# A nanobody at the proline loop of serine acetyltransferase

A proline, the second of two in a row, sits in a patch of loops on bacterial serine acetyltransferase, an enzyme of cysteine biosynthesis. Its ring offers a small, rigid, nonpolar surface, with charged residues nearby. This patch was the target for a 117-residue nanobody. All structures and binding effects here are computed estimates that would need experimental confirmation.

Target sequence: MVESITKPIVSATEADWSREKPSNWWEPSRQLLKSIRNYQKWQQQGGIFGYFLCRWNIIQYRFWSVVTATDIPLNCQIQGGLVLPHPNGIVIHPSASIGPNCMIFQQVTIVADVKIGGHVDIGAGAKIIRSVTIGDHALIGANAVVICDVPPGATAVGIPAKIIEKKTPKV

Starting nanobody: QVQLAESGGGLVQPGGSLRLSCSASGGIDSFSWVGWYRQAPGKQRELVASIWLDPDGKTNYADSVKGRFTISRDNVEKRVYLEMNNLKPEDTAVYYCNAYRGRDSYWGQGTQVTVSS

Here is the predicted structure of the unmutated complex.
Amino acid sequence: MVESITKPIVSATEADWSREKPSNWWEPSRQLLKSIRNYQKWQQQGGIFGYFLCRWNIIQYRFWSVVTATDIPLNCQIQGGLVLPHPNGIVIHPSASIGPNCMIFQQVTIVADVKIGGHVDIGAGAKIIRSVTIGDHALIGANAVVICDVPPGATAVGIPAKIIEKKTPKV
Amino acid sequence: QVQLAESGGGLVQPGGSLRLSCSASGGIDSFSWVGWYRQAPGKQRELVASIWLDPDGKTNYADSVKGRFTISRDNVEKRVYLEMNNLKPEDTAVYYCNAYRGRDSYWGQGTQVTVSS
Repeated sequence: MVESITKPIVSATEADWSREKPSNWWEPSRQLLKSIRNYQKWQQQGGIFGYFLCRWNIIQYRFWSVVTATDIPLNCQIQGGLVLPHPNGIVIHPSASIGPNCMIFQQVTIVADVKIGGHVDIGAGAKIIRSVTIGDHALIGANAVVICDVPPGATAVGIPAKIIEKKTPKV
Repeated sequence: QVQLAESGGGLVQPGGSLRLSCSASGGIDSFSWVGWYRQAPGKQRELVASIWLDPDGKTNYADSVKGRFTISRDNVEKRVYLEMNNLKPEDTAVYYCNAYRGRDSYWGQGTQVTVSS
């Protein structure tokens, strides 16, 4: 008898930093995120040592941004555990906030003042083009154009995106 | 173990008002988001109003009810209300409370609202 392996529950509130850890040197998306994380860390430290390390990470960031073809700003407001399976063409405005343990696929655009919760998966080509709130555990379908809030745990698909209805309540 | 309960439905004349209430067995304040859905006979269930239970308290309304319905929360009674004013016959439906805590979604049993002369 083959025993099923239960998938771990992905937290919407506690970042799993191991999701960002490169297993080898040539993991461009994880190296990009590492450079951003280190830049933000040393920027807080200050001093001559912090200044030097900030500038080193800016160099790393510029290199990995070119390799990934990604536009995620150094001053982004993204909590830990971000996974970018295919980072190319991702553009995120610096005022957008993104909770822990999200997954963002290629060619996703996130504009100013978007608030994304934790454990949100954003399908390839999705456009979040208004200042909306996307709740914890939401799923954004590929090529969806999101112009309205998405409740926690809900799935939004289409152009313009619509919420896929949950099951009818039982009596 | 968590149960949602709706109340306040009934029969009302066009132009009248009703206030629906949604409560949870452990208090609604442990939830992150509450929405009111309605389903008319033969139609798909639709979201009519929602409220985020964070300190900002952002609300959203469907175009068909904007300006007539108001969703609010009462932190003392630990309830979420839907104030329905200037009711029209097309508002006739079963109204359901839906709430999220973490990734879990909970539904009430529904309360009937009927608008007729």

Numbering runs sequentially along each chain rather than following an antibody scheme. At the start, the binder's Trp33, Trp52 and Tyr100 gathered around that proline, the target's Pro152. Around them, binder residues Asp56, Lys58 and Arg45 formed salt bridges with the target's Lys115, Asp149 and Glu165, respectively. Each mutant was made from the best design so far, called the baseline, and compared with it.

## CDR2 and Lys115

Predicted binding after D56E was better than that of the starting design. Both the old aspartate and the new glutamate in CDR2 formed a salt bridge with the target's Lys115, so the extra methylene may simply have let the charges meet more comfortably. The backbone of the binder's Arg103 also gained a hydrogen bond to the target's Lys166. This mutant became the baseline.

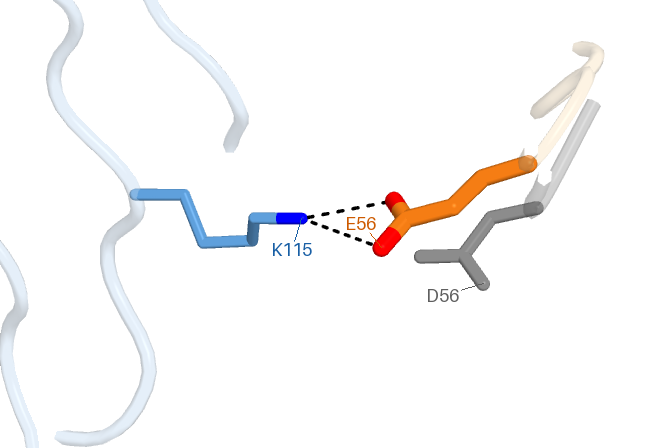
D56E beside the target's Lys115, with the old side chain in gray, the new one in orange and target residues in blue. Throughout, dashed lines are the polar contacts of just the one model drawn; some don't hold up in repeat predictions, and the text doesn't count them.

## CDR3 and the proline pair

The G102P mutant was predicted to bind far less strongly. Gly102, in CDR3, had only grazed the target's Pro152 and Gly153, yet with proline there the binder could not be placed reliably. Glycine permits backbone shapes that other residues resist, and the loop may have depended on one.

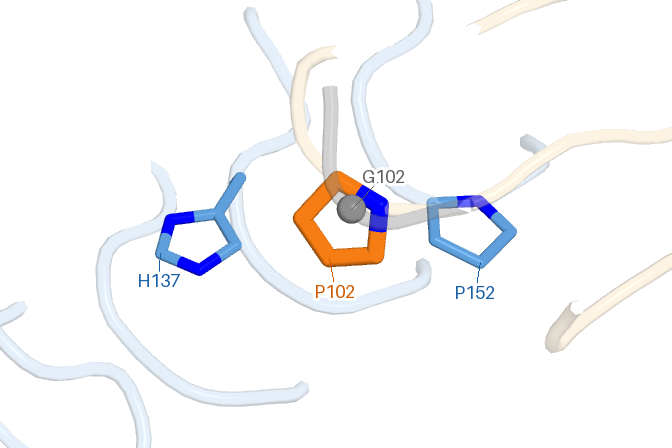
G102P laid onto the earlier design's pose, near the target's His137 and Pro152.

Given W33S+R103P, the model expected greatly diminished binding. Trp33 in CDR1 had rested against the target's Pro151 and Pro152, while Arg103 had hydrogen bonded to the target's His119, His137 and Lys166. No dependable binding mode remained. Serine removes a broad aromatic face and proline constrains the backbone, so either could have been responsible.

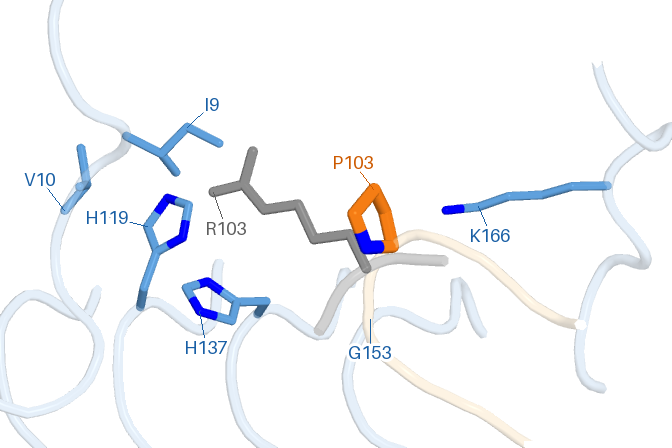
R103P laid onto the earlier design's pose, among target residues including His119, His137 and Lys166.

For F31L+Y100R, the predicted effect on binding was a large increase. Tyr100 had lain along the target's Pro151 through Ala154. Arginine kept contact with both prolines, hydrogen bonded to the Pro152 backbone and formed a salt bridge with the target's Glu165. Its long stem and charged tip seem well suited to a nonpolar patch beside an acid.

In the binder's framework, Tyr37 gained a hydrogen bond to Glu165 as Arg45 lost its salt bridge there, and the Arg103 bond to Lys166 also went. CDR1 position 31 made no lasting contact before or after. Arginine was thus the likelier cause, although it was not tested alone. Both changes entered the baseline.

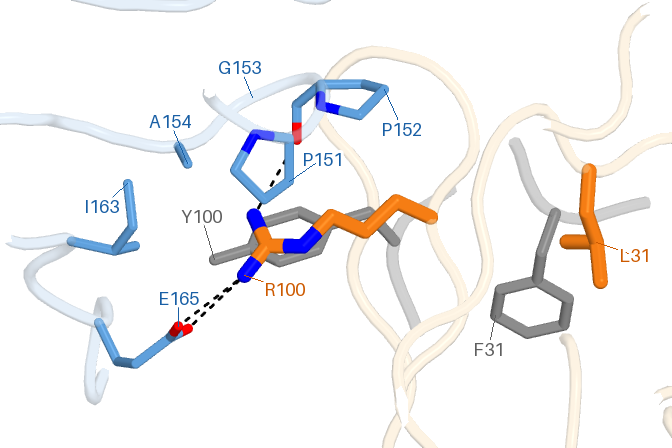
F31L+Y100R, with target residues including Pro151, Pro152 and Glu165.

Against this baseline, R100Y+D104E was predicted to make a much poorer binder. Restoring tyrosine removed the charge that had paired with Glu165, and the model could no longer settle on a complex. Earlier designs had docked with Tyr100, however, so the reversal may not be the whole explanation. The change at 104 could have contributed, even though the binder's Asp104 had no regular target contact.

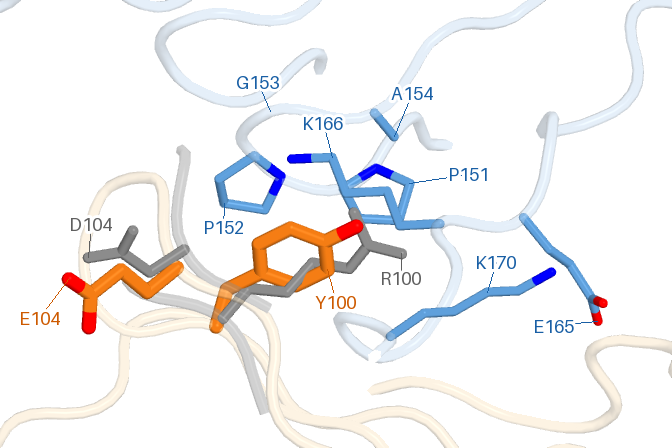
R100Y+D104E, with target residues including Pro151, Pro152 and Glu165.

## CDR2 and Asp149

K58Y+G102P+S105T likely made the binder much looser, according to the prediction. Lys58 had lain against the target's Asp149 and paired with its charge, which tyrosine cannot do. Ser105, in CDR3, had made no consistent contact. The binder's placement became uncertain, but G102P had already done that alone, so little could be learned about the other changes.

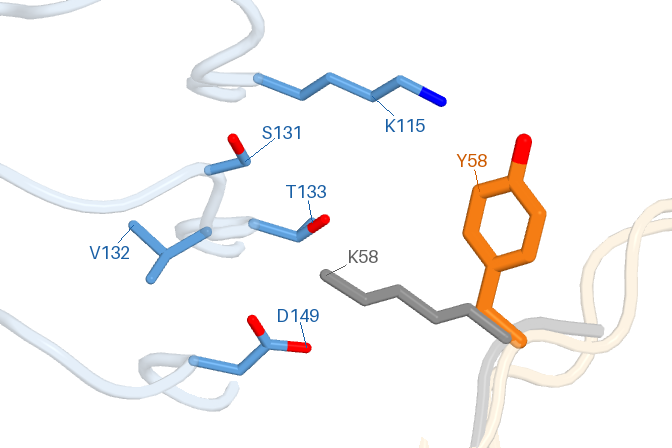
K58Y laid onto the earlier design's pose, near target residues including Thr133 and Asp149.

Computed binding after W52L+S105P was far worse than that of the baseline. Trp52 in CDR2 had spanned the target's Thr133, Gly135 and Pro152 and hydrogen bonded to Asp149. Leucine has neither that breadth nor a side-chain donor, which may explain why no convincing complex emerged. The proline at 105 could also have distorted CDR3.

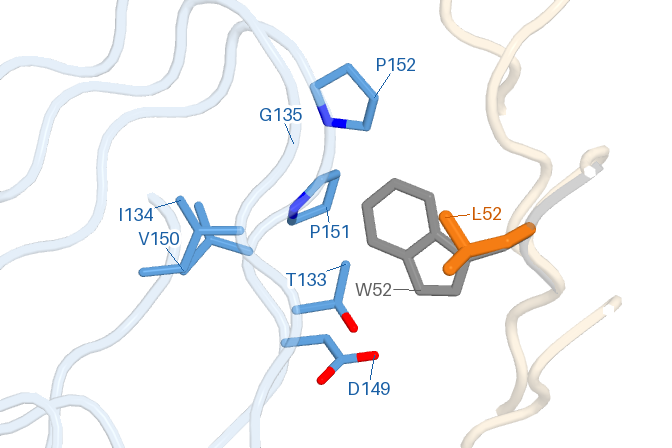
W52L laid onto the earlier design's pose, near target residues including Thr133, Gly135, Asp149 and Pro152.

The S32N+K58R+G102N mutant was predicted to bind much less strongly. Arg58 kept the Asp149 salt bridge and reached the target's Ser131 backbone, but stopped packing against Asp149, and the binder's Asn60 lost its hydrogen bond to that aspartate. Asn32 in CDR1 pressed on Pro152, which serine had only brushed. Asn102 met the target's His137, and Arg100 added contact with Ala154. The new contacts evidently did not help overall, and no single change could be blamed.

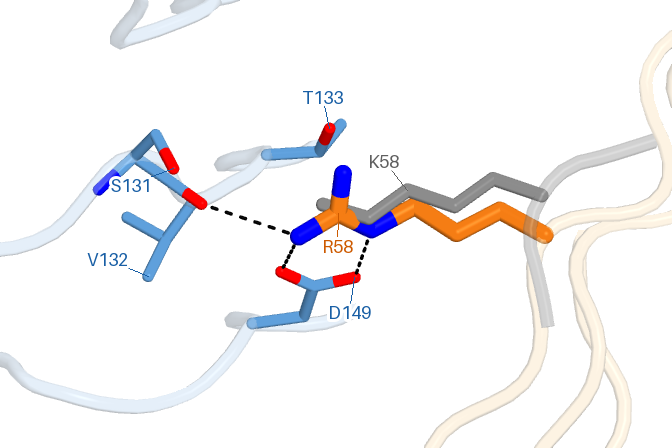
K58R beside the target's Ser131, Val132, Thr133 and Asp149.

## CDR1 beside Pro152

Given S32W alone, the model expected sharply diminished binding. Tryptophan turned serine's light touch on Pro152 into real packing, and the binder's Arg100 again picked up the target's Ala154. The contacts do not explain the loss. Possibly a bulky residue here crowded the binder's other side chains around the proline.

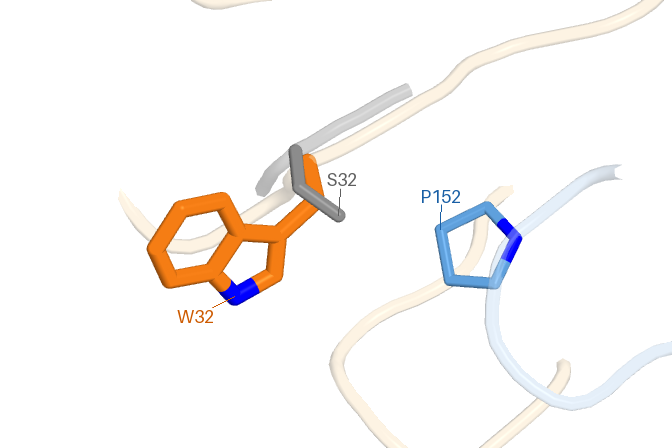
S32W beside the target's Pro152.

For W33I+G102Y+S105Q, the computed effect on binding was a large decrease. Isoleucine replaced the flat ring that had covered Pro151 and Pro152, tyrosine filled a position where glycine had skimmed the target, and glutamine replaced a serine with no stable contact. The binder had no trustworthy placement. Lost aromatic packing and a crowded CDR3 were both plausible causes.

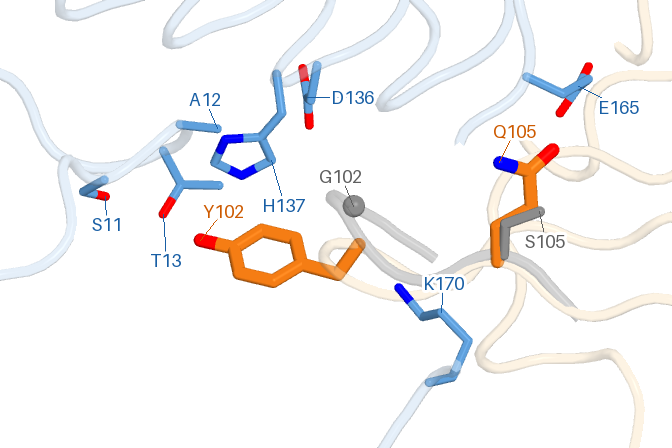
G102Y+S105Q laid onto the earlier design's pose, near target residues including Asp136, His137 and Lys170.

## The contacts with Asp149 and Glu165

Against the baseline, K58S was predicted to leave a far poorer binder. Lysine had supplied both packing and a salt bridge at the target's Asp149, whereas the short, neutral serine held no lasting contact. As a lone change, this was good evidence that the lysine mattered, probably through both reach and charge.

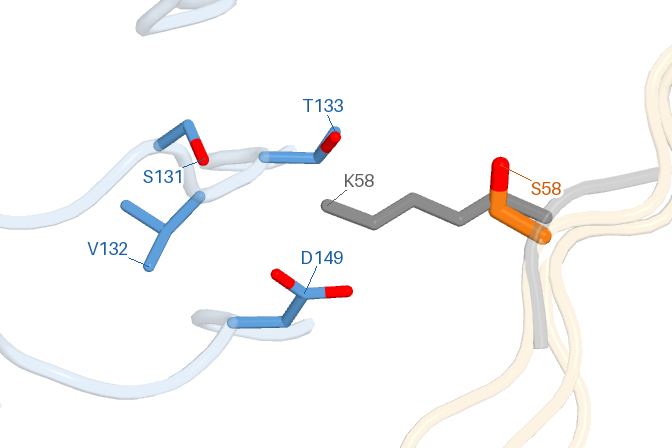
K58S near the target's Ser131, Val132, Thr133 and Asp149.

In the model, R100I+S105D likely made the binder far looser. Isoleucine is nonpolar enough for the prolines, but cannot reproduce arginine's hydrogen bond to the Pro152 backbone or its salt bridge with Glu165. Aspartate also added a negative charge at 105, previously out of steady contact. No reliable complex formed, and the two effects could not be separated.

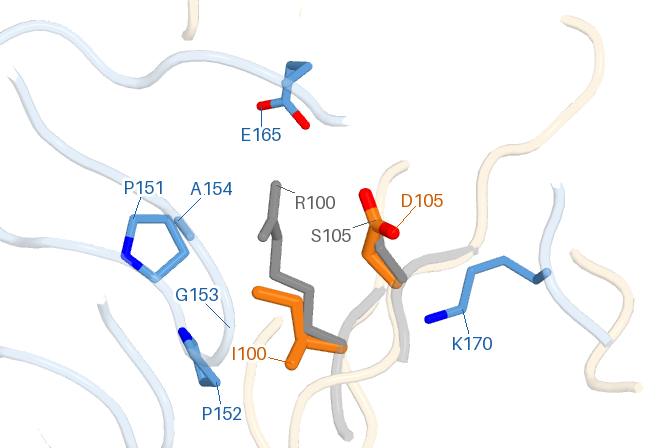
R100I+S105D laid onto the earlier design's pose, near target residues including Pro151, Pro152 and Glu165.

Predicted binding after K58H was much worse than that of the baseline. Histidine hydrogen bonded to Asp149, but lysine's salt bridge and packing were gone, as was the hydrogen bond from the binder's Asn60. A shorter, mostly neutral ring appeared to be a poor substitute for a flexible cation, even when it reached the same partner.

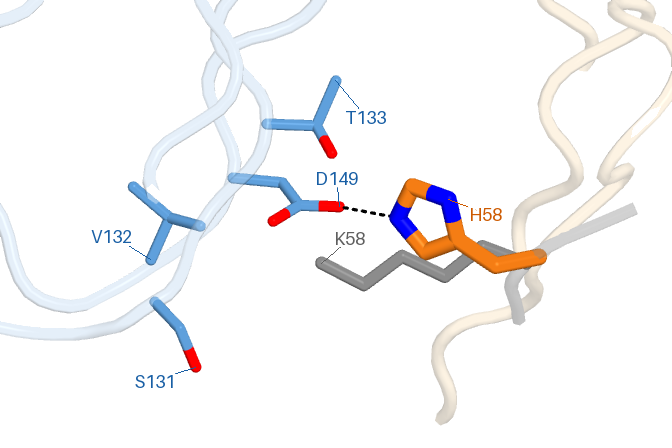
K58H beside the target's Ser131, Val132, Thr133 and Asp149.

## CDR3 near His137

The P55S+R103A+Y106L mutant was predicted to bind more strongly. Alanine at 103 still packed against the target's His137 but gave up arginine's hydrogen bond to His119. Position 55 in CDR2 and position 106 in CDR3 made no persistent contact before or after. The contacts do not account for the gain, though they suggest that Arg103 was dispensable. All three changes joined the baseline.

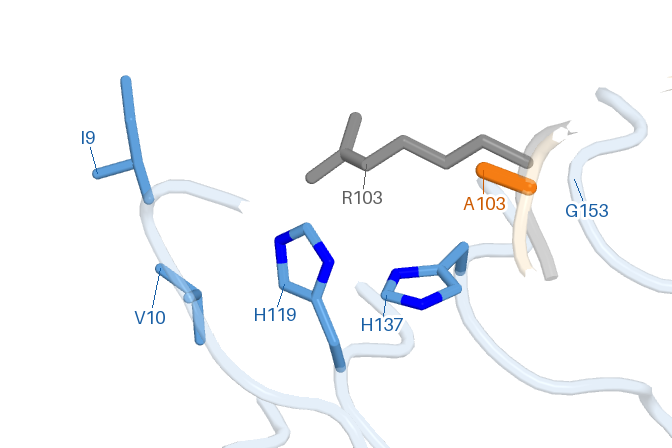
R103A among target residues including His119, His137 and Gly153.

Given R100P+G102R, the model expected severely diminished binding. Pro100 barely reached Pro152 and lacked the arginine's hydrogen bond and salt bridge. Arg102 leaned on His137, which glycine had only grazed, but the binder shifted: its Ala103 lost contact with His137, and its Trp52 with the target's Val150. An arginine two positions along apparently could not make up for the one removed, and either change may have reshaped CDR3.

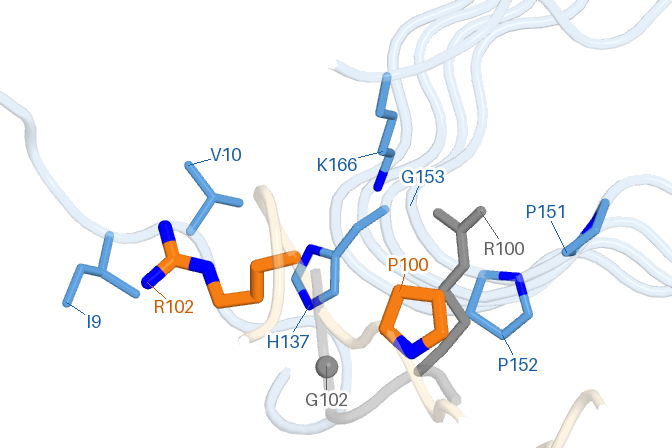
R100P+G102R, with target residues including His137, Pro151 and Pro152.

## CDR1 and the two prolines

For S32L, the predicted effect on binding was a decrease. Like asparagine and tryptophan before it, leucine packed against the target's Pro152 where serine had hardly touched. The penalty was milder than with tryptophan, which fits the idea of limited room, although the contacts alone do not show why it arose.

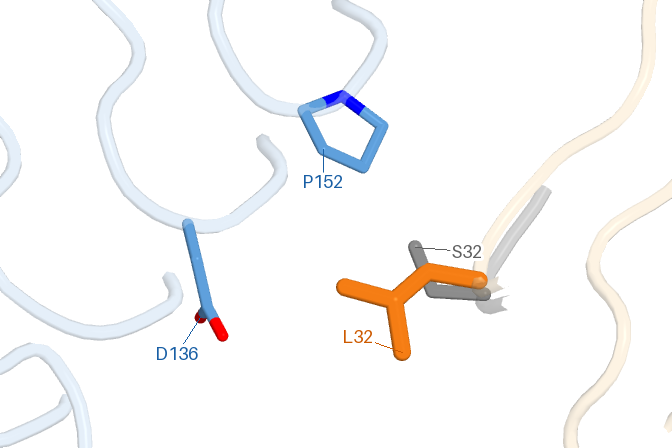
S32L near the target's Asp136 and Pro152.

Against the baseline, W33F+E56W was predicted to give a much poorer binder. Phenylalanine still lay against both prolines, though with a smaller ring. Tryptophan at 56 only brushed the target's Lys115, where glutamate had formed a salt bridge. That lost charge pair was the clearest difference, but the smaller ring may have shared the cost.

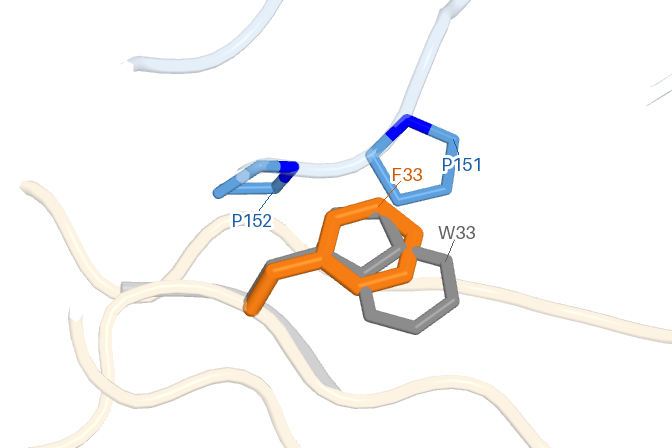
W33F against the target's Pro151 and Pro152.

S32R+W33V+R100S likely made the binder much looser in the model. The changes enlarged the small residue next to Pro152, removed the tryptophan covering the prolines and took away the arginine that reached Glu165. With so much altered around one spot, no credible placement was found, and the individual costs remained unknown.

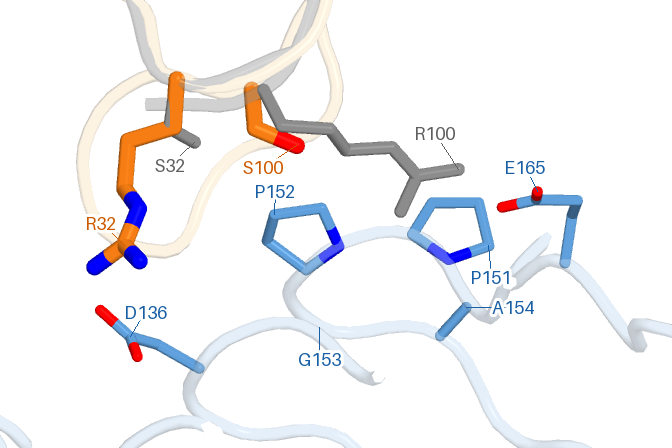
S32R+R100S laid onto the earlier design's pose, near target residues including Asp136, Pro152 and Glu165.

## What this target wants

The best design carried F31L+P55S+D56E+Y100R+R103A+Y106L. It was predicted to bind far better than the starting nanobody, with a confidently modelled interface.

Final nanobody: QVQLAESGGGLVQPGGSLRLSCSASGGIDSLSWVGWYRQAPGKQRELVASIWLDSEGKTNYADSVKGRFTISRDNVEKRVYLEMNNLKPEDTAVYYCNARRGADSLWGQGTQVTVSS

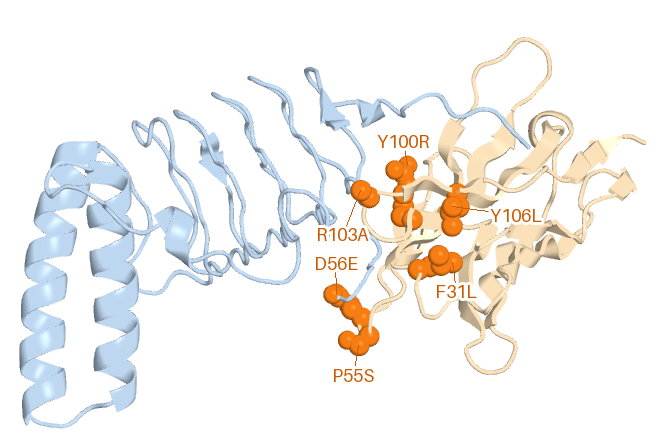
The final complex, with the target in pale blue, the binder in pale orange and side chains that differ from the start as orange spheres.

The predictions favored broad side chains around the target's Pro151 and Pro152. Binder Trp33 covered both, while Trp52 reached from Pro152 to Thr133, Gly135, Asp149 and Val150. Every mutant replacing either tryptophan fared much worse, though always alongside other changes. At 100, the preferred residue was arginine, which combined proline packing with a backbone hydrogen bond and a salt bridge.

Around that core, the predictions favored matched charges with enough reach: binder Glu56 for the target's Lys115, Lys58 for Asp149 and Arg100 for Glu165. The framework added hydrogen bonds from Asn60 to Asp149 and from Tyr37 to Glu165. Against the target's His137, an alanine at 103 was enough.

The predictions argued against enlarging the binder's Ser32, putting serine or histidine at 58, or putting proline at 102, where no mutant lacking the glycine did well. At 32 especially, more contact with the target came with weaker predicted binding, so the favored design kept small residues at 32 and 102, beside the large ones that carried the interface.